# Antibody Fv design against a STAS domain protein

The surface covered by this antibody Fv was an arginine-rich patch on a STAS domain-containing protein from Acidithiobacillaceae, made up of a helical stretch, the loop after it and a nearby strand. All structures and binding outcomes here were computed, and none was measured.

Target sequence: MPAEATWERDSGGGLLLCGDWRLRPLDQVLRRGAGSLLRQRWEYLSFTKVTALDSATLAFVLDWQSAQRALGSPAELRDPPQTLLDLAKLYGLTQLWQENIHA

Starting design: VH: QVQLVQSGAEVKKPGSSVKVSCKASGGTSDRYYLSWVRQAPGQGLEWMGGIYGKDGIANYAQKFQGRVTITADESTSTAYMELSSLRSEDTAVYYCARGNGGVPTDDNQVWGKGTTVTVSS VL: QSVLTQPPSVSAAPGQKVTISCSGSSSNIEDNLVSWYQQLPGTAPKLLIYDNDKRPSGIPDRFSGSKSGTSATLGITGLQTGDEADYYCGTDDVNKPLGWVFGGGTKLTVL

In silico complex, binder last:
């Protein structure tokens, strides 16, 4: 599969991350004007279609949650991969998975 | 399919207020963002603000801050836009538009047919 | 005044192709997702393009969107007389959460 990040709008008002969300594909998403992903209010962030991630993905998730809380959203995470949870633990950010994670 | 039905035309005097309604029918959920957009005669579209149906949090364009109030009544699936201290330049067609979830636009965005408000002395 | 600049009008013959530009800045067009709206005479606007280049269900593929830097473009091929309408771009502004802006609009005439 090509190393590419995309997104979809889920029918429940969620943001669905798709594909490889490591540093380089993530940067290409942002260059396509995906600042709107932070600025619009979403009901949740879904990881069901993510195929690869790294610490840049975690940074995006934290930025997204911060923006969503400022908009009054619960900033819910759905189906976060174990690798994301492990990265959050490694960096001492376990609050990410304890407060806003749903399966 | 969601449909948006707006209240009828209004004729108002300067200095008064108008309250326009926008009722959703068909498949309605409380997870939506509804915008109010106006269009003066012969002019373009102007975003006024919007509201999240789920929790009633409203956002306003800076130009209208202090004069516009946007509310929603979930028991009747109806949103309202009230514009105060009316002036002749507020003469316009007022549209409601809504997307699914908590986002302003998506592949299912729908628009009302508009409510004509005429402000004349 | 609109912060998104569109040509006031464009025209082309039936069957031809036309493009409509929308010029903005890094805070709106470049950093955010662009939408396009069609307003047929006497009707409400309708969403034509969202997320820069995606079409809602029911919008034919002769309508397309694209973006480069601070400029977005709506393309229409196979022009039909029913395409005569006003066209608006719209997007977020990164300095104002849910601060939506529209372009000034472009009147398309099919001759």
């Amino acid at each position: 599969m090509p190393a590419e990040a995309t997104w979809e709008r889920d029918s429940g008002g969620g943001l669905l991350l798709c594909g490889d969300w490591r540093l380089r594909p993530l940067d290409q998403v942002l260059r396509r004007g995906a600042g709107s992903l932070l600025r619009q209010r979403w009901e949740y962030l879904s990881f069901t279609k993510v195929t690869a991630l790294d610490s840049a993905t975690l940074a995006f998730v934290l930025d997204w949650q911060s923006a969503q809380r400022a908009l009054g959203s619960p900033a819910e995470l759905r189906d976060p991969p174990q690798t994301l949870l492990d990265l959050a633990k490694l960096y001492g950010l376990t609050q990410l998975w304890q407060e806003n994670i749903h399966a | 399919q969601v449909q948006l039905v707006q209240s009828g035309a209004e004729v108002k005097k300067p200095g008064s207020s108008v309250k326009v309604s926008c009722k959703a029918s068909g498949g309605t959920s409380d997870r939506y963002y509804l915008s109010w957009v106006r269009q003066a005669p012969g002019q373009g579209l102007e975003w006024m603000g919007g509201i999240y149906g789920k929790d009633g949090i409203a956002n306003y364009a800076q130009k209208f801050q202090g004069r516009v109030t946007i509310t929603a009544d979930e028991s009747t699936s109806t949103a309202y836009m009230e514009l105060s201290s009316l002036r002749s330049e507020d003469t316009a067609v007022y549209y409601c538009a809504r997307g699914n979830g908590g986002v302003p636009t998506d592949d299912n965005q729908v628009w009302g047919k508009g409510t004509t408000v005429t402000v004349s002395s | 005044q609109s912060v998104l600049t569109q040509p006031p009008s464009v025209s082309a013959a039936p069957g031809q192709k036309v493009t409509i530009s929308c010029s903005g800045s890094s805070s709106n067009i470049e950093d955010n997702l662009v939408s396009w709206y069609q307003q047929l005479p006497g009707t409400a606007p309708k969403l034509l393009i969202y997320d820069n280049d995606k079409r809602p269900s029911g919008i034919p593929d002769r309508f397309s969107g694209s973006k480069s830097g601070t400029s977005a473009t709506l393309g229409i091929t196979g022009l039909q007389t029913g395409d005569e309408a006003d066209y608006y771009c719209g997007t977020d502004d990164v300095n104002k959460p849910l601060g939506w802006v529209f372009g000034g609009g472009t009147k398309l005439t099919v001759l």

Binder residues carry the prefix H: (heavy chain) or L: (light chain), and target residues have none. Numbering runs sequentially along each chain. Each variant was built on the current lead, initially the starting design, and compared with it.

## H:Y52R/L:D31L

Between the current lead and H:Y52R/L:D31L, the lead was predicted to be by far the better binder. H:Tyr52 in CDR-H2 had packed against Arg41, and L:Asp31 in CDR-L1 had shared a backbone hydrogen bond with Gly35. The variant could not be placed reliably. Adding an arginine and removing an acid probably suited this basic surface poorly, though neither mutation was tested alone.

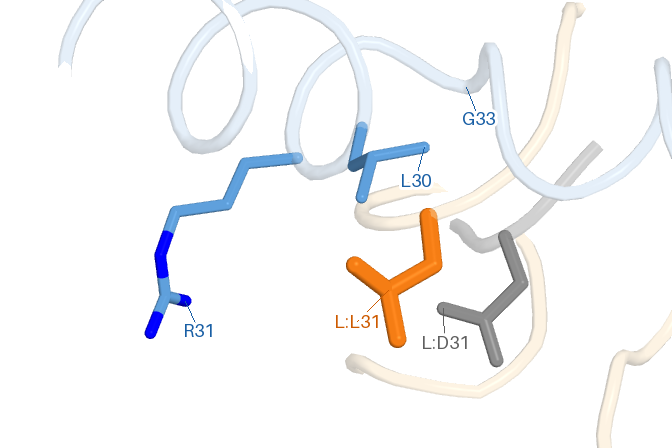
L:D31L near target Leu30, Arg31 and Gly33, with the old side chain gray, the new one orange and the target blue. Dashes in these pictures mark polar contacts in a single prediction; the text goes by what most predictions agree on, which may be fewer bonds.

## L:V94T/L:K96L

With L:V94T/L:K96L in CDR-L3, predicted binding was about level with the current lead, which stayed. Threonine rested against Arg39 as valine had, and leucine kept the lysine's backbone hydrogen bond to Arg39, a bond that needs no particular side chain. Nearby, L:Asp92 traded its hydrogen bond to Ser36 for a salt bridge with Arg39.

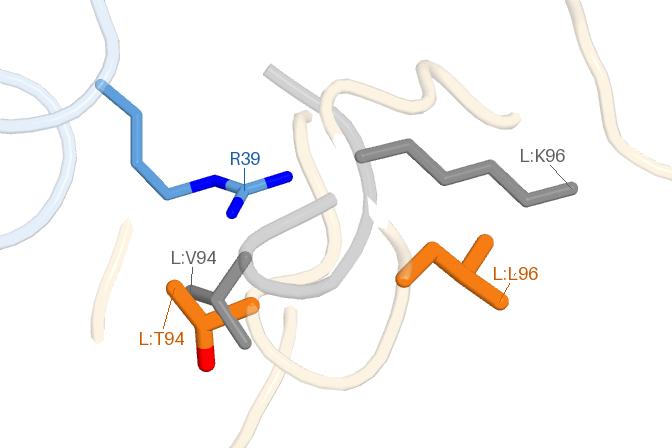
L:V94T/L:K96L beside target Arg39.

## L:D51G/L:D93E

The binder carrying L:D51G/L:D93E fell far short of the current lead in predicted binding. L:Asp51 in CDR-L2 had formed a salt bridge with Arg9, and L:Asp93 in CDR-L3 had bonded to Arg39 through its backbone. No dependable binding pose emerged. Glycine cannot pair with arginine, a plausible cause, but the longer acid at L:93 may also have contributed.

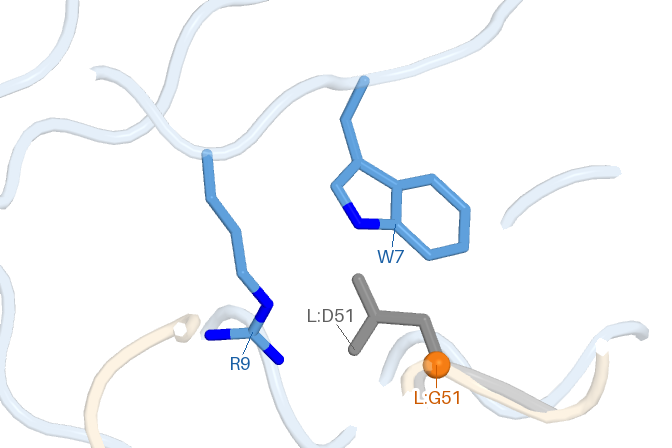
L:D51G near target Trp7 and Arg9, with the variant overlaid on the earlier design's pose.

## H:D55L

H:D55L was flagged for a large predicted loss of affinity. H:Asp55 in CDR-H2 had made a salt bridge with Arg41, and with leucine there the model found no convincing complex. Leucine is similar in size but has no charge, suggesting that Arg41 needed an acidic partner.

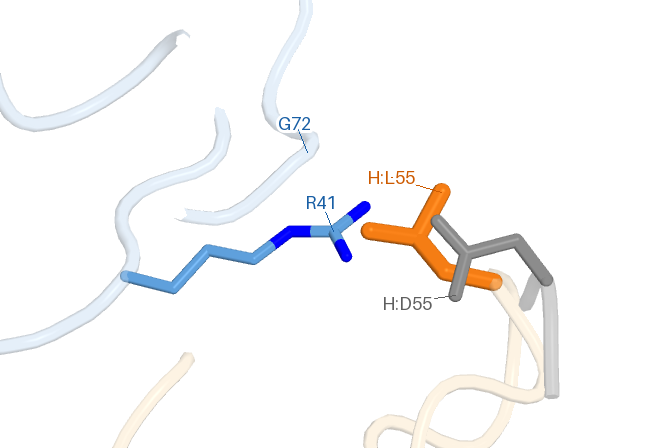
H:D55L near target Arg41 and Gly72, with the variant overlaid on the earlier design's pose.

## L:D51Y

Of the current lead and L:D51Y, the lead was expected to bind far better. The mutation removed the salt bridge to Arg9 and left the binding position uncertain. An aromatic ring can stack on arginine, but here it apparently could not replace the acid. Both variants lacking L:Asp51 fared badly, consistent with a need for that charge pair.

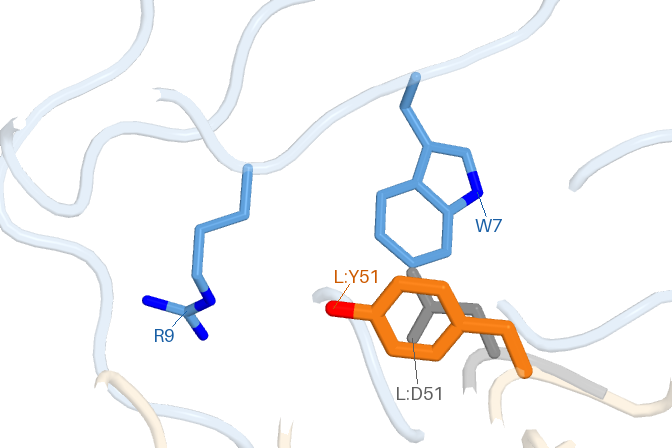
L:D51Y near target Trp7 and Arg9.

## H:D55S/L:L98Y

With H:D55S/L:L98Y in place, modelled binding was far weaker than the current lead's. Serine removed the charge facing Arg41, while tyrosine enlarged a CDR-L3 residue that had only grazed Arg39, Gln40 and Arg41. The complex could not be modelled with confidence. The result echoed H:D55L, so the missing salt bridge may explain it, leaving the tyrosine's own effect unknown.

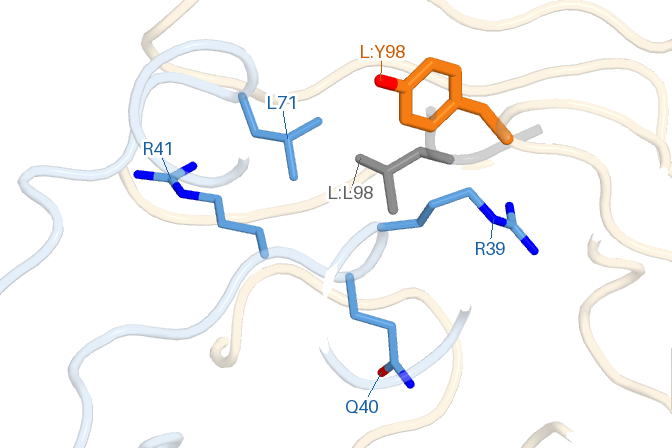
L:L98Y near target Arg39, Gln40, Arg41 and Leu71.

## L:N32G

The binder carrying L:N32G outperformed the current lead in predicted binding and replaced it. L:Asn32 in CDR-L1 had hydrogen-bonded to Arg39 and the Ser36 backbone, whereas glycine merely brushed Arg32, Gly33 and Ser36.

Elsewhere, L:Leu33 gained packing against Leu37, L:Asp51 a hydrogen bond to Trp7, and L:Asp92 a salt bridge with Arg39. The H:Lys54 salt bridge to Glu43 disappeared, as did backbone bonds from L:Asp31 to Gly35 and L:Leu33 to Ser36. Removing the side chain may have let the loop settle better against the helix and freed Arg39 for an acid.

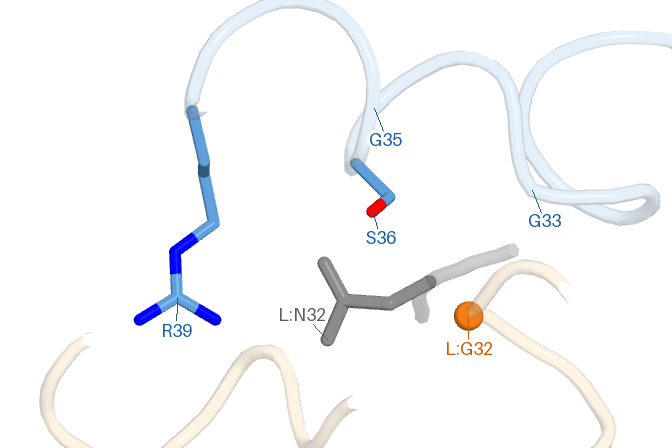
L:N32G near target Gly33, Gly35, Ser36 and Arg39.

## L:D92Q

The prediction for L:D92Q was a steep drop in affinity from the current lead. L:Asp92 in CDR-L3 had combined a hydrogen bond to Ser36 with the salt bridge to Arg39, and the variant had no reliable pose. Glutamine is both neutral and longer, and either property could have upset that arrangement.

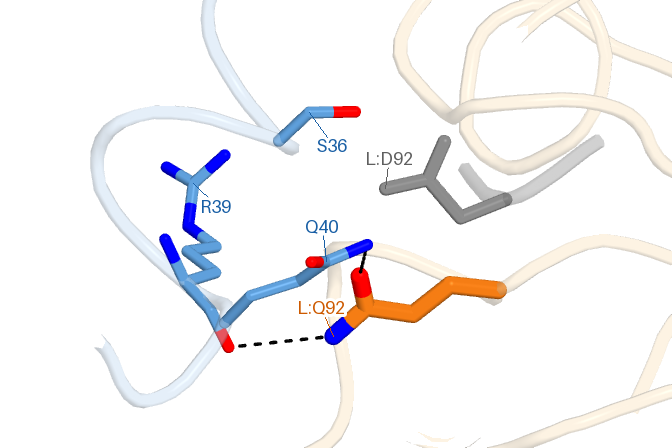
L:D92Q near target Ser36, Arg39 and Gln40.

## L:G32K

Set against L:G32K, the current lead was the far stronger predicted binder. Glycine had lain lightly against Arg32, Gly33 and Ser36, but with lysine no credible placement was found. A long, positive side chain probably crowded the helix and repelled its arginines, in keeping with glycine having beaten asparagine here.

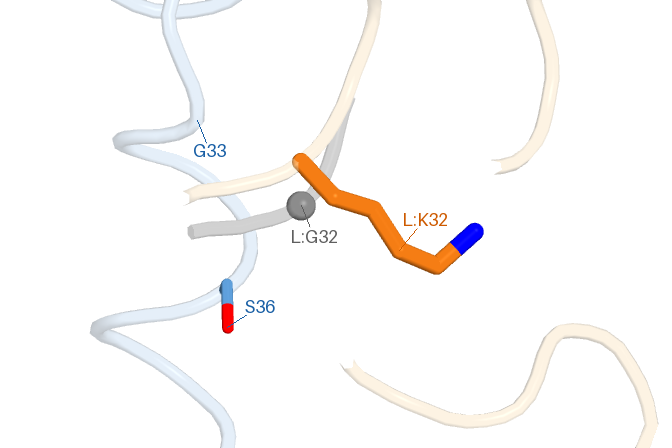
L:G32K near target Gly33 and Ser36, with the variant overlaid on the earlier design's pose.

## L:V94G

With L:V94G, the target was predicted to be engaged better than by the current lead, and the mutation was carried forward. By this stage the CDR-L3 valine only skimmed Ser36 and Arg39, and glycine kept a faint contact with Arg39.

On the heavy chain, H:Arg31 gained packing against Gly12, while H:Tyr52 hydrogen-bonded to Glu43 and H:Lys54 packed against it. The light chain lost the L:Leu33 contact with Leu37, the L:Asp51 bond to Trp7 and the L:Lys96 bond to Arg39. The local contacts did not explain the gain, although a smaller, more flexible residue may have allowed the Fv to reseat.

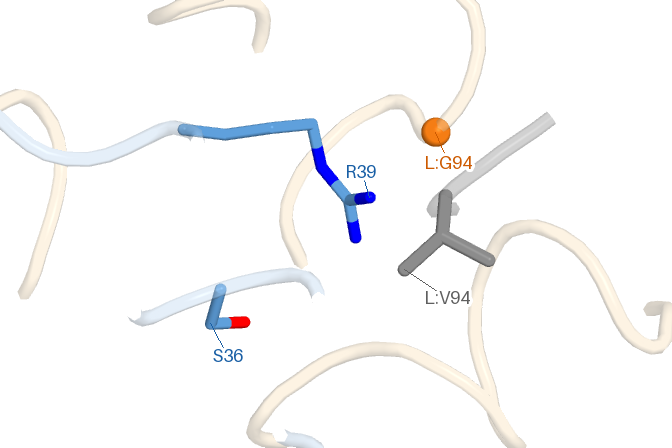
L:V94G near target Ser36 and Arg39.

## H:G101N

The H:G101N variant roughly matched the current lead in computed binding and was not adopted. The CDR-H3 glycine had made no consistent contact, and asparagine only brushed Arg9, Asp10, Ser11, Gly13 and Arg41. L:Leu98 lost its packing against Leu71. The amide seemed to fit without finding a firm partner.

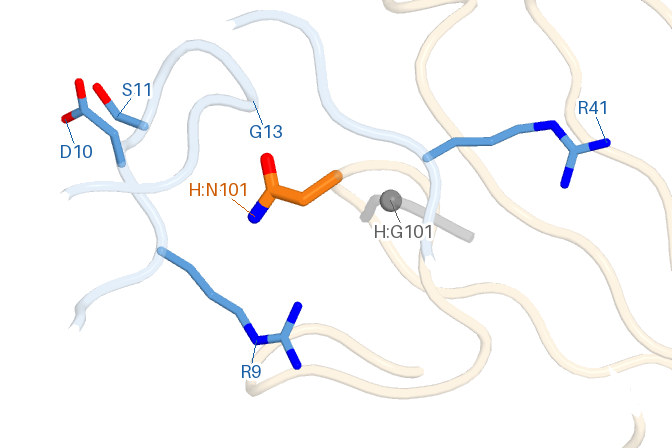
H:G101N near target Arg9, Asp10, Ser11, Gly13 and Arg41.

## H:G101P/L:D92P

H:G101P/L:D92P was flagged as likely to bind far more weakly than the current lead. H:Gly101 had no steady contact to lose, but proline at L:92 removed the acid that held Ser36 and Arg39. No trustworthy complex resulted. That loss could have been enough, though either proline might also have distorted its loop.

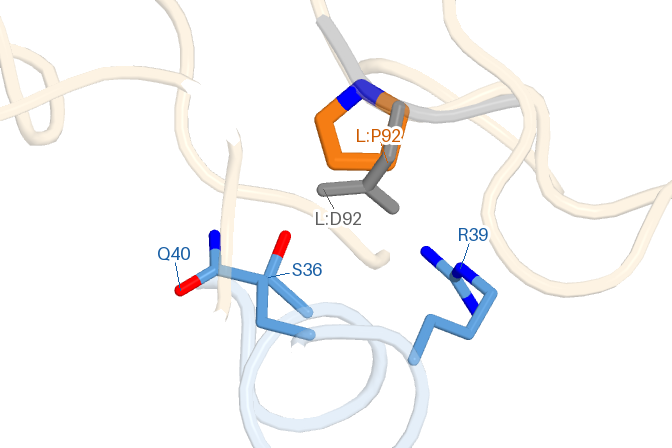
L:D92P near target Ser36, Arg39 and Gln40, with the variant overlaid on the earlier design's pose.

## L:D92E

Between L:D92E and the current lead, the prediction strongly favored the lead. Glutamate kept the Arg39 salt bridge and the hydrogen bond and packing with Ser36, and it also bonded to and packed against Gln40. However, H:Lys54 lost contact with Glu43, L:Asp51 its packing on Trp7, and L:Asn52 its bond to the Arg32 backbone. The extra methylene may have displaced the rest of the interface. Charge alone was apparently insufficient at this position.

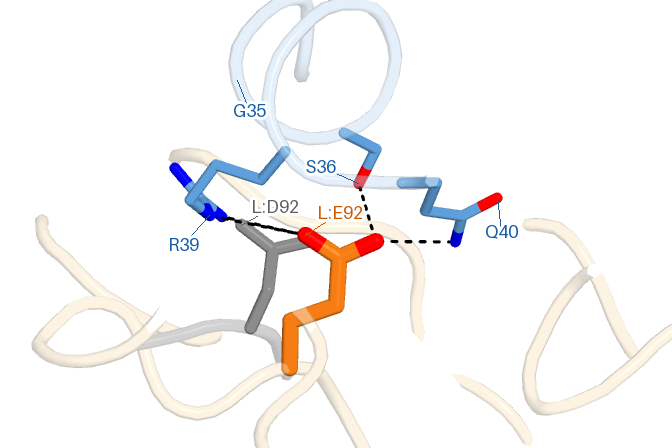
L:D92E near target Gly35, Ser36, Arg39 and Gln40.

## L:G94Y

With L:G94Y in place, expected binding was much poorer than the current lead's. Glycine had only just reached Arg39, and tyrosine left the binder without a well-defined pose. Space was probably limiting: glycine had beaten valine, similarly sized threonine had been tolerated in a paired mutation, and a ring was not.

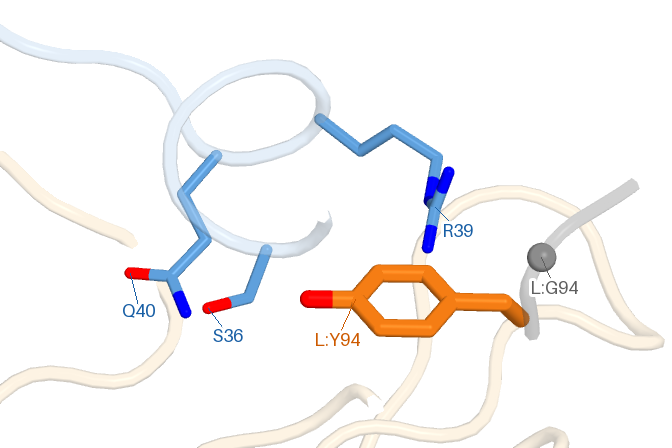
L:G94Y near target Ser36, Arg39 and Gln40.

## H:G101N/H:T105P

The binder carrying H:G101N/H:T105P in CDR-H3 surpassed the current lead in predicted binding and took its place. Where glycine had made no lasting contact, H:Asn101 now packed against Gln40 and Trp42 and hydrogen-bonded to the Arg41 backbone, including through its own main chain. H:Pro105 only grazed Arg9, as threonine had.

L:Glu30 gained packing against Arg31, and framework residue L:Lys67 a backbone hydrogen bond to Arg32. The heavy-chain contacts with Gly12 and Glu43 gained with L:V94G were lost. Since H:G101N alone had been neutral, proline made the difference in this background, perhaps by stiffening the loop so that the asparagine met its partners. H:T105P was not tested alone.

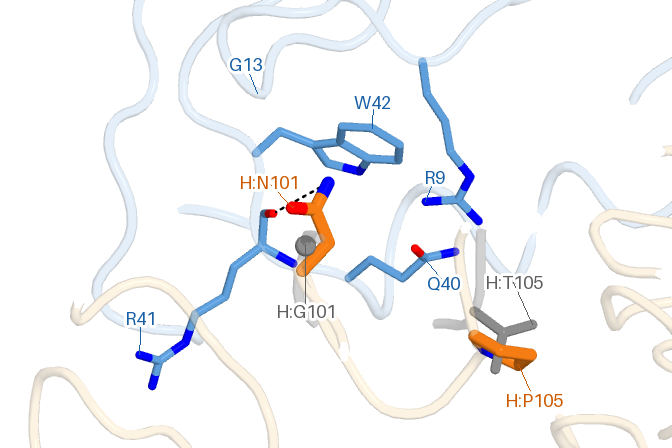
H:G101N/H:T105P near target Arg9, Gly13, Gln40, Arg41 and Trp42.

## The resulting design

The best design overall carried H:G101N/H:T105P/L:N32G/L:V94G. It was predicted to bind far better than the starting design, and its interface was modelled with confidence.

Final design: VH: QVQLVQSGAEVKKPGSSVKVSCKASGGTSDRYYLSWVRQAPGQGLEWMGGIYGKDGIANYAQKFQGRVTITADESTSTAYMELSSLRSEDTAVYYCARGNNGVPPDDNQVWGKGTTVTVSS VL: QSVLTQPPSVSAAPGQKVTISCSGSSSNIEDGLVSWYQQLPGTAPKLLIYDNDKRPSGIPDRFSGSKSGTSATLGITGLQTGDEADYYCGTDDGNKPLGWVFGGGTKLTVL

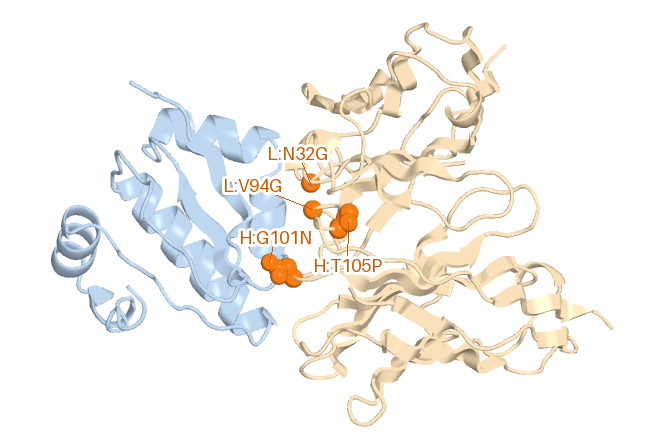
The whole final complex, with the target pale blue, the binder pale orange and the side chains that differ from the start as orange spheres.

## What this target wants

The predictions favored acids facing the target's arginines: L:Asp51 with Arg9, H:Asp55 with Arg41, and L:Asp92 with Arg39 and Ser36. At L:92 the preference was specifically for aspartate. In the final model L:Asp31 also paired with Arg39, while L:Leu33 packed against Trp7, H:Tyr52 against Arg41, and H:Pro104 against Gln40.

Around these anchors, the models favored glycine at L:32 and L:94, and asparagine at H:101 together with proline at H:105 to engage the loop from Gln40 to Trp42. They argued against removing the anchoring acids, lengthening L:Asp92, or placing large side chains such as lysine at L:32 or tyrosine at L:94.